# Fitting a nanobody around a lysine of ribosomal protein bS20

One lysine stands out on the helical face of this target: the starting nanobody surrounds it with hydrogen bonds, a salt bridge and nonpolar side chains. The target is bS20, a protein of the small ribosomal subunit from Gammaproteobacteria.

Target sequence: MANTAQARKRVRQADTRRLRNMSQNSSMRTIIKKFNKMIESNMIKEAKEFFTDVVKKVDTMVTKKLIHLNRASRLKSRLSKKLAAHSSK

Starting nanobody: QVQLVESGGGLVQSGDSLRLSCTASGRISSFGSVGWYRQAPGKRRELVADIIFGDIIDYADSVKGRFTISRDNTKDTVYLQMNSLKPEDTAVYYCNAFSDDKEEMYWGKGTQVTVSS

Computed backbone of the complex, before any changes:
């Protein structure tokens, strides 16, 4: 008979990790959607301030190994360019 | 559709505490983020504190350690506990919610907080 205590521990650990990762990914998507909404609503100065929070969250996701550094760099660059394109006018 | 109503603002002395409340007309748990912004006279509106999906919490550096954001989903209410208040915290405080599904941002009418030295 398999060790049921070890099997239950593994299931609990996997479930906890999965829920935490889903929450972190969802929070990053929410922050990015909010940033994009600020730009879309012509709240450019507010978006500039909020971009600091976006970068902080994206960097945190890298530190937690939830996204790769290259993906984070590309994402930050794309969002920064979007902000700059709307800020110049 | 969604209404956010702030309360708890007022005039206090430096070093005092205040607790702000924001009650939503809809289910607060359905928002991707809920939080607080503030706008001082002659300044731009800035983020104070945000609860982001799954209770991920973010604070502005200027309030970290002094302010605590929380929520009660059964009352559809977000709180901002403000301790060790400074004159620099004087502002209108706005409740904010963001709906991921509708990609819409909602604002309350604001509550005034004035901190005298």
């Amino acid at each position: 008979m398999a060790n049921t205590a070890q099997a239950r521990k593994r299931v609990r650990q996997a479930d906890t990790r999965r829920l935490r990762n889903m929450s972190q990914n969802s929070s990053m998507r929410t922050i990015i959607k909010k940033f994009n909404k600020m730009i879309e609503s012509n709240m450019i100065k507010e978006a500039k301030e909020f971009f600091t929070d976006v970068v902080k969250k994206v960097d945190t996701m890298v530190t937690k190994k939830l996204i790769h550094l290259n993906r984070a760099s590309r994402l930050k660059s794309r969002l920064s360019k979007k902000l700059a394109a709307h800020s110049s006018k | 559709q969604v209404q956010l109503v702030e309360s708890g603002g007022g005039l206090v002395q430096s070093g005092d505490s205040l607790r702000l409340s924001c009650t939503a007309s809809g289910r607060i748990s359905s928002f991707g983020s809920v939080g607080w912004y503030r706008q001082a006279p002659g300044k731009r509106r800035e983020l104070v504190a945000d609860i982001i999906f799954g209770d991920i919490i973010d604070y502005a550096d200027s309030v970290k350690g002094r302010f605590t954001i929380s929520r009660d989903n059964t009352k559809d209410t977000v709180y901002l506990q403000m301790n060790s208040l400074k004159p620099e915290d004087t502002a209108v405080y706005y409740c904010n919610a963001f709906s991921d599904d509708k990609e819409e941002m909602y604002w309350g009418k604001g509550t005034q907080v004035t901190v005298s030295s």

That lysine is target K34, and it meets binder S33, Y37, D50, N96, F98 and M105. Numbering runs sequentially along each chain and follows no antibody scheme. Each step mutates the parent sequence, meaning the best binder so far. All structures and outcomes here come from a structure prediction model, with no experimental check.

## 1. What do S33L and E103L do together?

Prediction: The pair is predicted to be harmful, and the model cannot place the binder with confidence. In the parent sequence, S33 in CDR1 hydrogen-bonds to target K34, while E103 in CDR3 only grazes target K33 and K37. Leucine lacks serine's hydroxyl, a plausible cost, though neither mutation is tested alone.

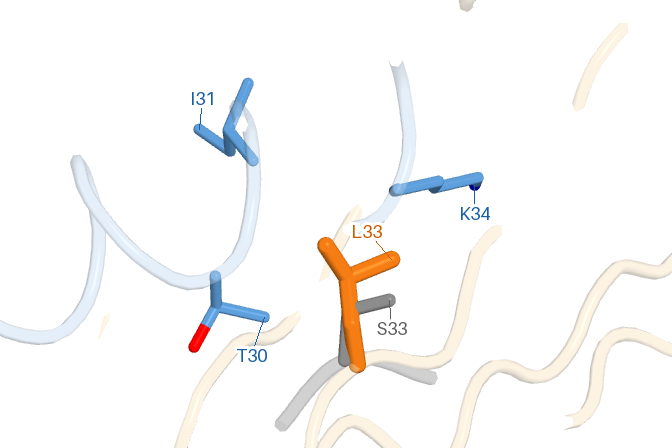
S33L beside target T30, I31 and K34, with the old side chain gray, the new one orange and target residues blue. In every panel, a dashed line is a polar contact in that particular model; the text counts only contacts that most of the models share.

## 2. How do G32N and E103Q fare?

Prediction: This variant is expected to be a weaker binder. G32 in CDR1, which lightly touches target T30, acquires a side chain, and E103 loses its charge near target K33 and K37. No reliable pose emerges, and either change could be responsible.

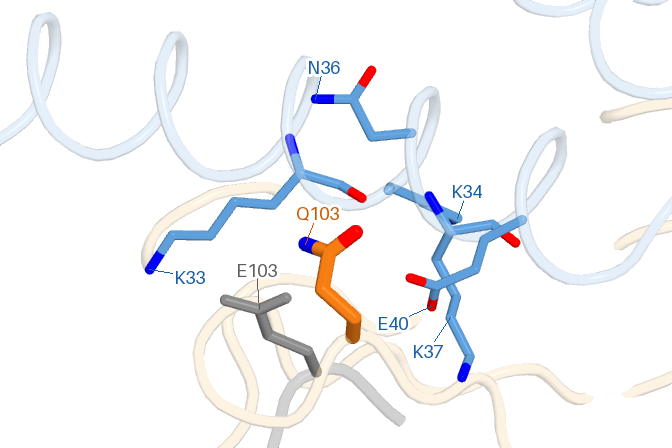
E103Q, overlaid on the earlier pose, near target K33, K34 and K37.

## 3. What happens with M105I?

Prediction: It is predicted to be harmless, with no clear benefit, and is not kept. In CDR3, methionine rests against target K34 and M38, whereas isoleucine meets target K37, M38 and M43. One set of nonpolar contacts seems to substitute for another.

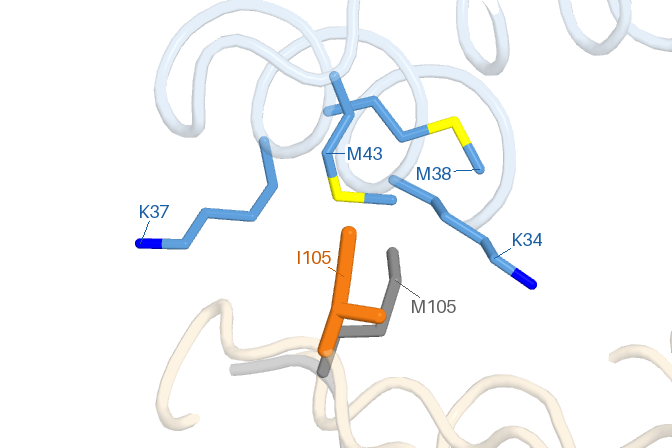
M105I among target K34, K37, M38 and M43.

## 4. What about Y59D with F98N?

Prediction: The result is a predicted loss. Y59 in CDR2 only brushes target K56, but F98 in CDR3 lies against target K33, K34 and K37. Lysine's long carbon stem suits an aromatic ring, so losing F98 is the likelier reason this variant has no dependable pose.

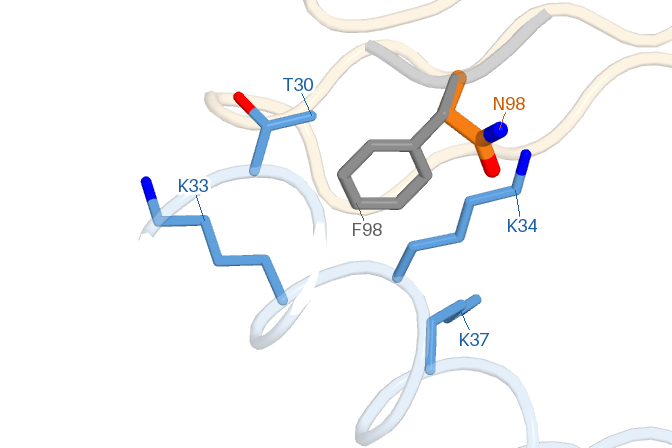
F98N, overlaid on the earlier pose, beside target K33, K34 and K37.

## 5. What comes of combining F53G, G54Q and M105I?

Prediction: They bring a large predicted gain and form the new parent sequence. In CDR2, F53 had leaned on target S23 and S26. Now G53 just skims target S27, and Q54 skims target S23 and S27. I105 repeats its contacts from step 3.

The wider interface shifts too. Binder R45 gains a salt bridge to target E46, binder I52 trades target S27 for the more hydrophobic F50, and binder D55 hydrogen-bonds to target Q24. Binder Y37 loses its bond to target K34, and binder I56 leaves target Q24. Since M105I alone changes little, the CDR2 mutations probably contribute, perhaps by letting the binder settle differently.

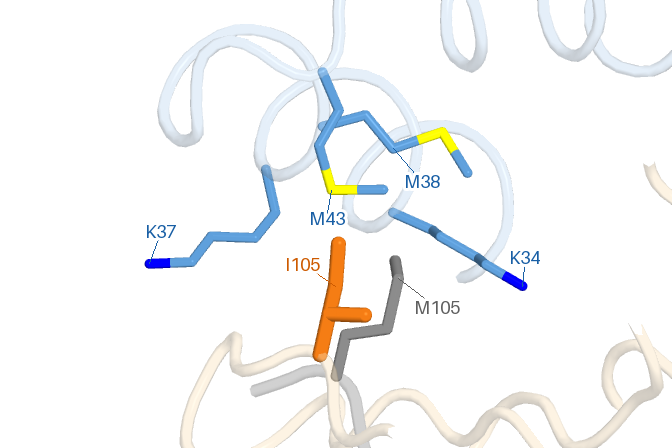
M105I against target K34, K37, M38 and M43.

## 6. Does I56L make a difference?

Prediction: The swap is predicted to be damaging. I56 in CDR2 contacts target S27 and K57, but leucine keeps only the latter. Packing also disappears between binder D55 and target Q24, and between binder I105 and target M43. These side chains are equal in size, so shape probably matters.

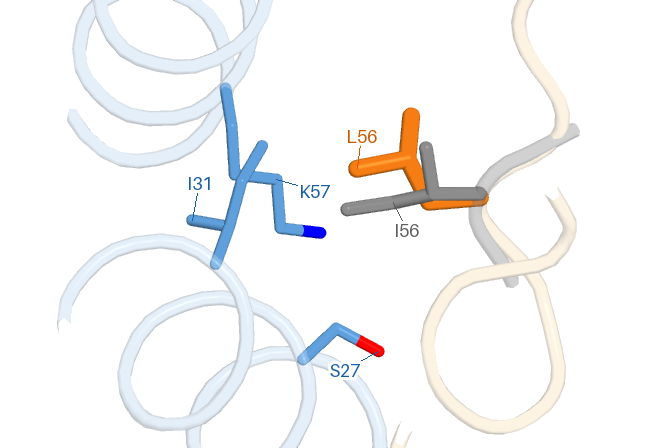
I56L near target S27, I31 and K57.

## 7. What does G32E do?

Prediction: A much weaker binder is expected. Glycine had sat just within reach of target T30, and with glutamate the model finds no convincing arrangement. Added bulk, added charge or a less flexible CDR1 backbone could each explain this.

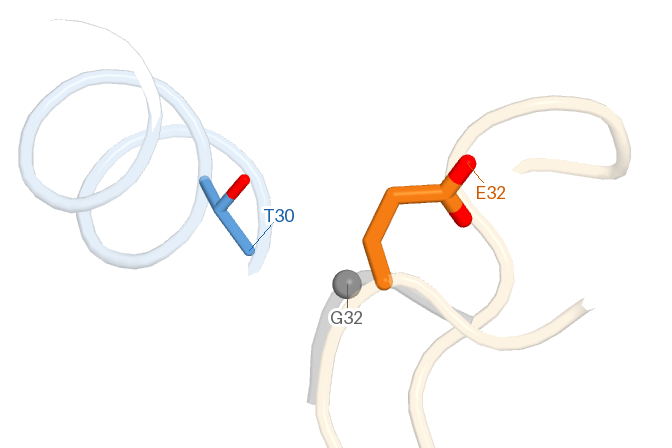
G32E next to target T30.

## 8. How do G53Q and D55E work together?

Prediction: The pair is predicted to be helpful and is carried forward. Where glycine hardly reached the target, Q53 hydrogen-bonds to target S26 and T30 and nestles against S26 and S27, an amide suiting these hydroxyls. E55 keeps the salt bridge to target K57 but drops aspartate's hydrogen bonds to target Q24 and S27.

Nearby, binder I57 gains contact with target I31 and D53, binder I52 returns from target F50 to S27, and binder I56 loses its packing. Neither mutation can take sole credit.

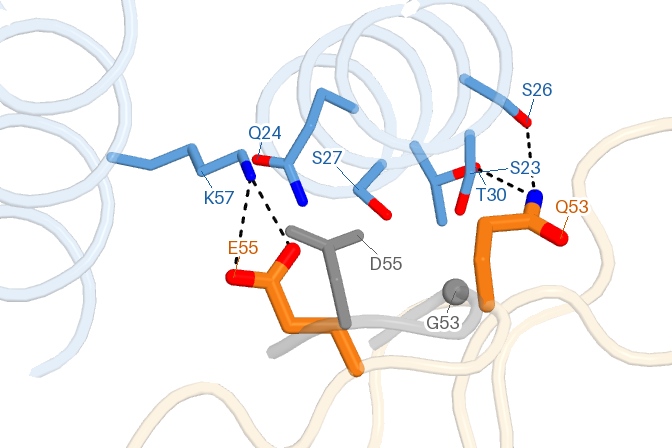
G53Q and D55E with target Q24, S26, S27, T30 and K57.

## 9. What follows from S33D, E55Y and D100S?

Prediction: A large predicted loss follows, with no trustworthy pose. Each mutation alters a polar link: binder S33 to target K34, binder E55 to target K57, and D100 in CDR3 to target T30. Their separate costs are unknown.

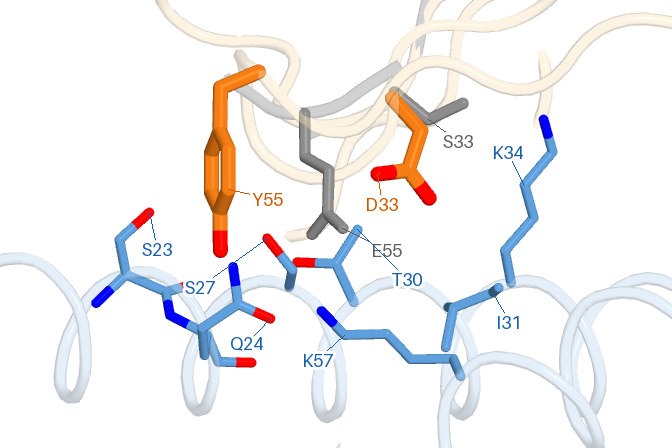
S33D and E55Y, overlaid on the earlier pose, near target S27, K34 and K57.

## 10. Does I57T matter?

Prediction: It is predicted to be tolerated, and the parent sequence stays. I57 in CDR2 presses against target I31 and D53, which the smaller threonine scarcely reaches. That packing appears dispensable.

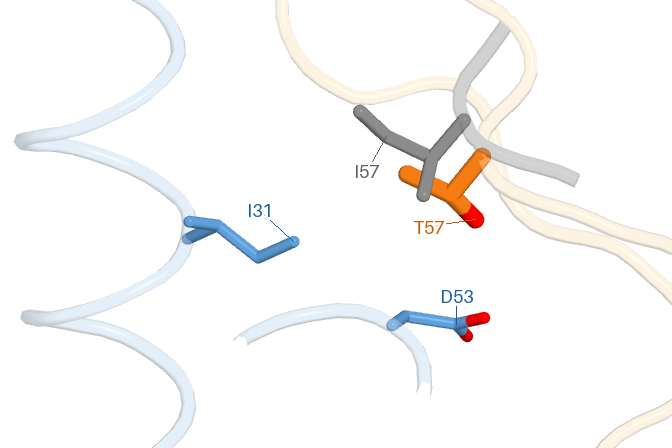
I57T beside target I31 and D53.

## 11. What about E55A, F98L and D100T?

Prediction: Together they are predicted to be very harmful, and the binder's placement becomes uncertain. Alanine cannot form a salt bridge with target K57. Leucine replaces the ring spanning target T30, K33, K34 and K37, and threonine replaces the carboxylate bonded to target T30. Any of these could contribute.

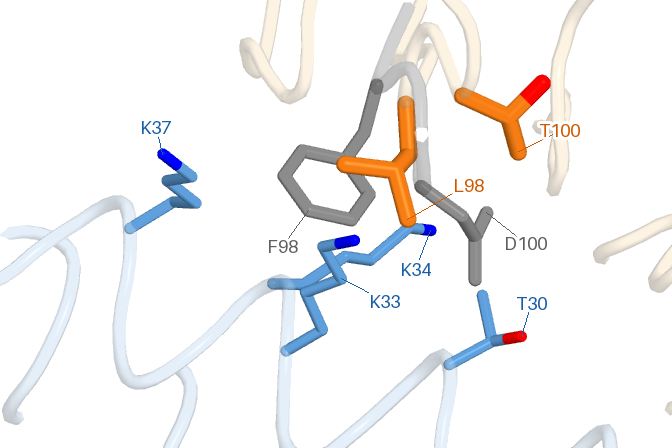
F98L and D100T facing target T30, K33, K34 and K37.

## 12. How do Q53I, F98M and E103S fare?

Prediction: This design is expected to be a far weaker binder, and it has no credible pose. Isoleucine cannot reproduce glutamine's hydrogen bonds to target S26 and T30, and the F98 ring is gone again. E103 had a backbone hydrogen bond with target K37, so its side chain may matter less, though the effects cannot be separated.

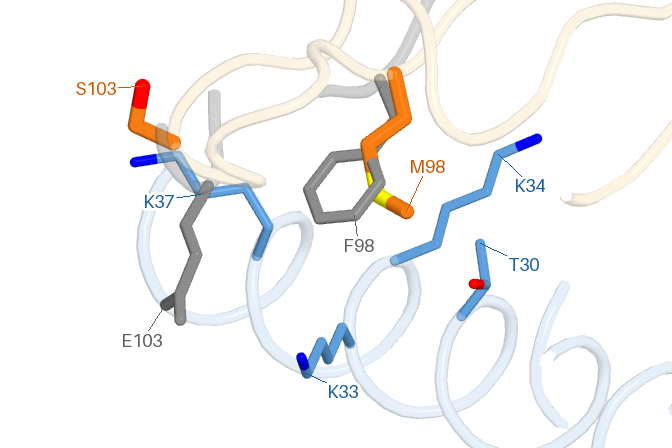
F98M and E103S near target T30, K33, K34 and K37.

## 13. What does G32A do?

Prediction: It is predicted to be highly damaging. Alanine grazes target T30 just as glycine does, so the local contacts offer no explanation. Farther off, binder E55 gains a hydrogen bond to target S23, while framework R45 and L47 lose their bonds to target E46 and E49. With asparagine and glutamate also appearing in losing designs, CDR1 may need glycine's small size or backbone freedom.

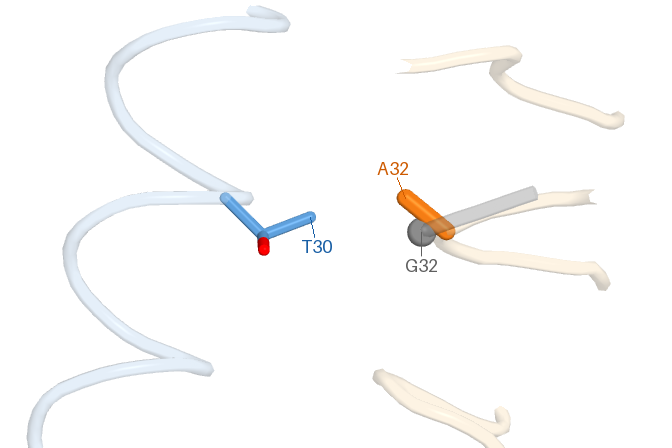
G32A next to target T30.

## 14. What happens with I105L?

Prediction: The mutation is predicted to be neutral and is not adopted. Leucine still covers target K37, M38 and M43 and adds K34, while binder E103 loses its backbone bond with target K37. This position seems to accept several hydrophobic shapes.

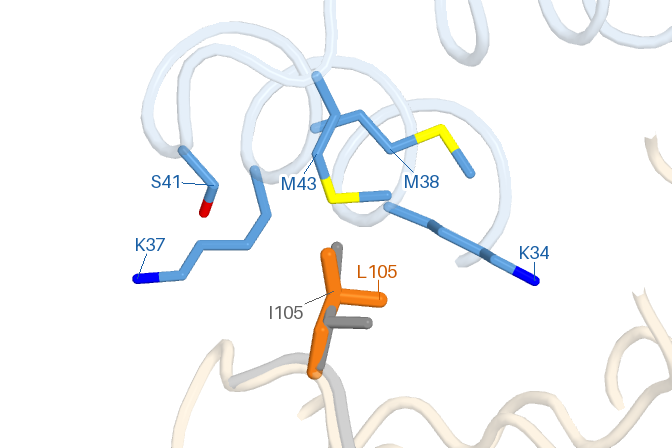
I105L among target K34, K37, M38 and M43.

## 15. What is the effect of D58I?

Prediction: It is predicted to be advantageous and joins the parent sequence. D58 in CDR2 formed a salt bridge with target K56 but sat close to the negative target D53. Isoleucine packs against that aspartate instead, suggesting that relief from repulsion outweighs the lost bridge.

Binder Y37 now meets target E46, binder E55 meets target S27, and binder I52 moves from target S27 to F50. Binder Q53 lets go of target S26.

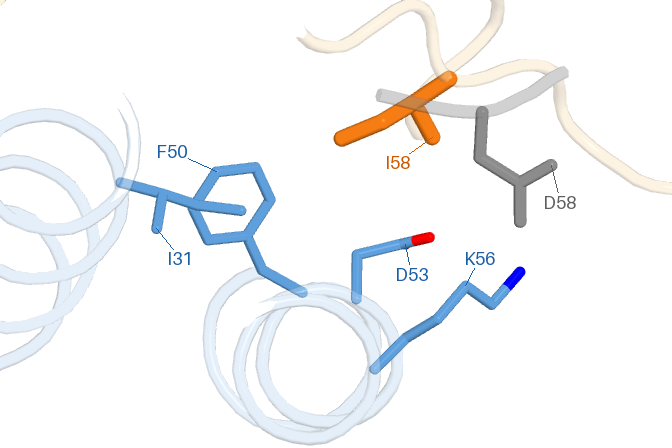
D58I with target I31, F50, D53 and K56.

## 16. How does I56P fare?

Prediction: Proline is predicted to be tolerated, with no gain, so isoleucine stays. I56 touches target S27, I31 and K57, and proline retains only K57. Neighbours may compensate: binder Q53 regains target S26, binder I52 swaps target F50 for S27, and binder E55 exchanges packing for a backbone hydrogen bond with target S27.

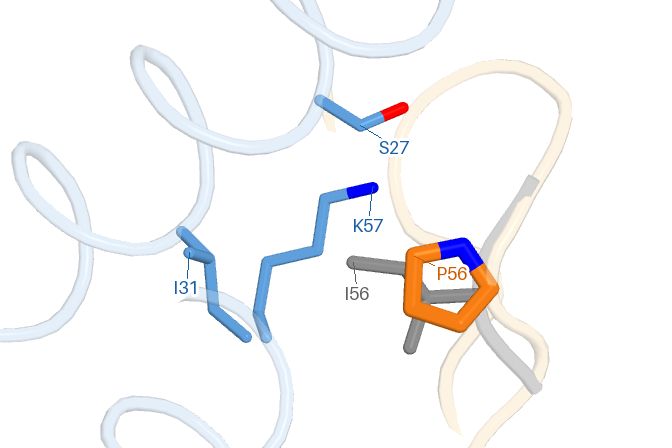
I56P near target S27, I31 and K57.

## What this target wants from a binder

The best design carries F53Q, G54Q, D55E, D58I and M105I, and is expected to be a much stronger binder than the starting nanobody.

Final sequence: QVQLVESGGGLVQSGDSLRLSCTASGRISSFGSVGWYRQAPGKRRELVADIIQQEIIIYADSVKGRFTISRDNTKDTVYLQMNSLKPEDTAVYYCNAFSDDKEEIYWGKGTQVTVSS

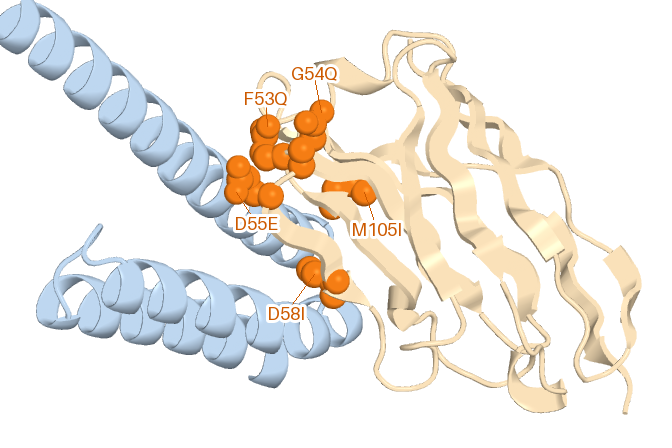
The final complex, with the target pale blue, the binder pale orange and side chains that differ from the start as orange spheres.

The predictions favor a polar pocket for target K34, built from binder S33, D50 and N96, with aromatic F98 lying across the target's lysines. Hydrogen-bonding side chains at binder positions 53 and 100 suit target T30. Salt bridges join binder E104 to target K37 and framework R45 to target E46. Most of these roles are inferred from contacts or combined mutations.

Hydrophobic side chains complete the modelled fit. Binder I52 and I56 cover target I31, isoleucine is preferred to aspartate at position 58 beside target D53, and methionine, isoleucine or leucine serves at position 105 against target M38.

The predictions argue against replacing binder G32, placing leucine at position 56, and making combined changes that remove the F98 ring or disturb the hydrogen bonds of binder S33 and D100.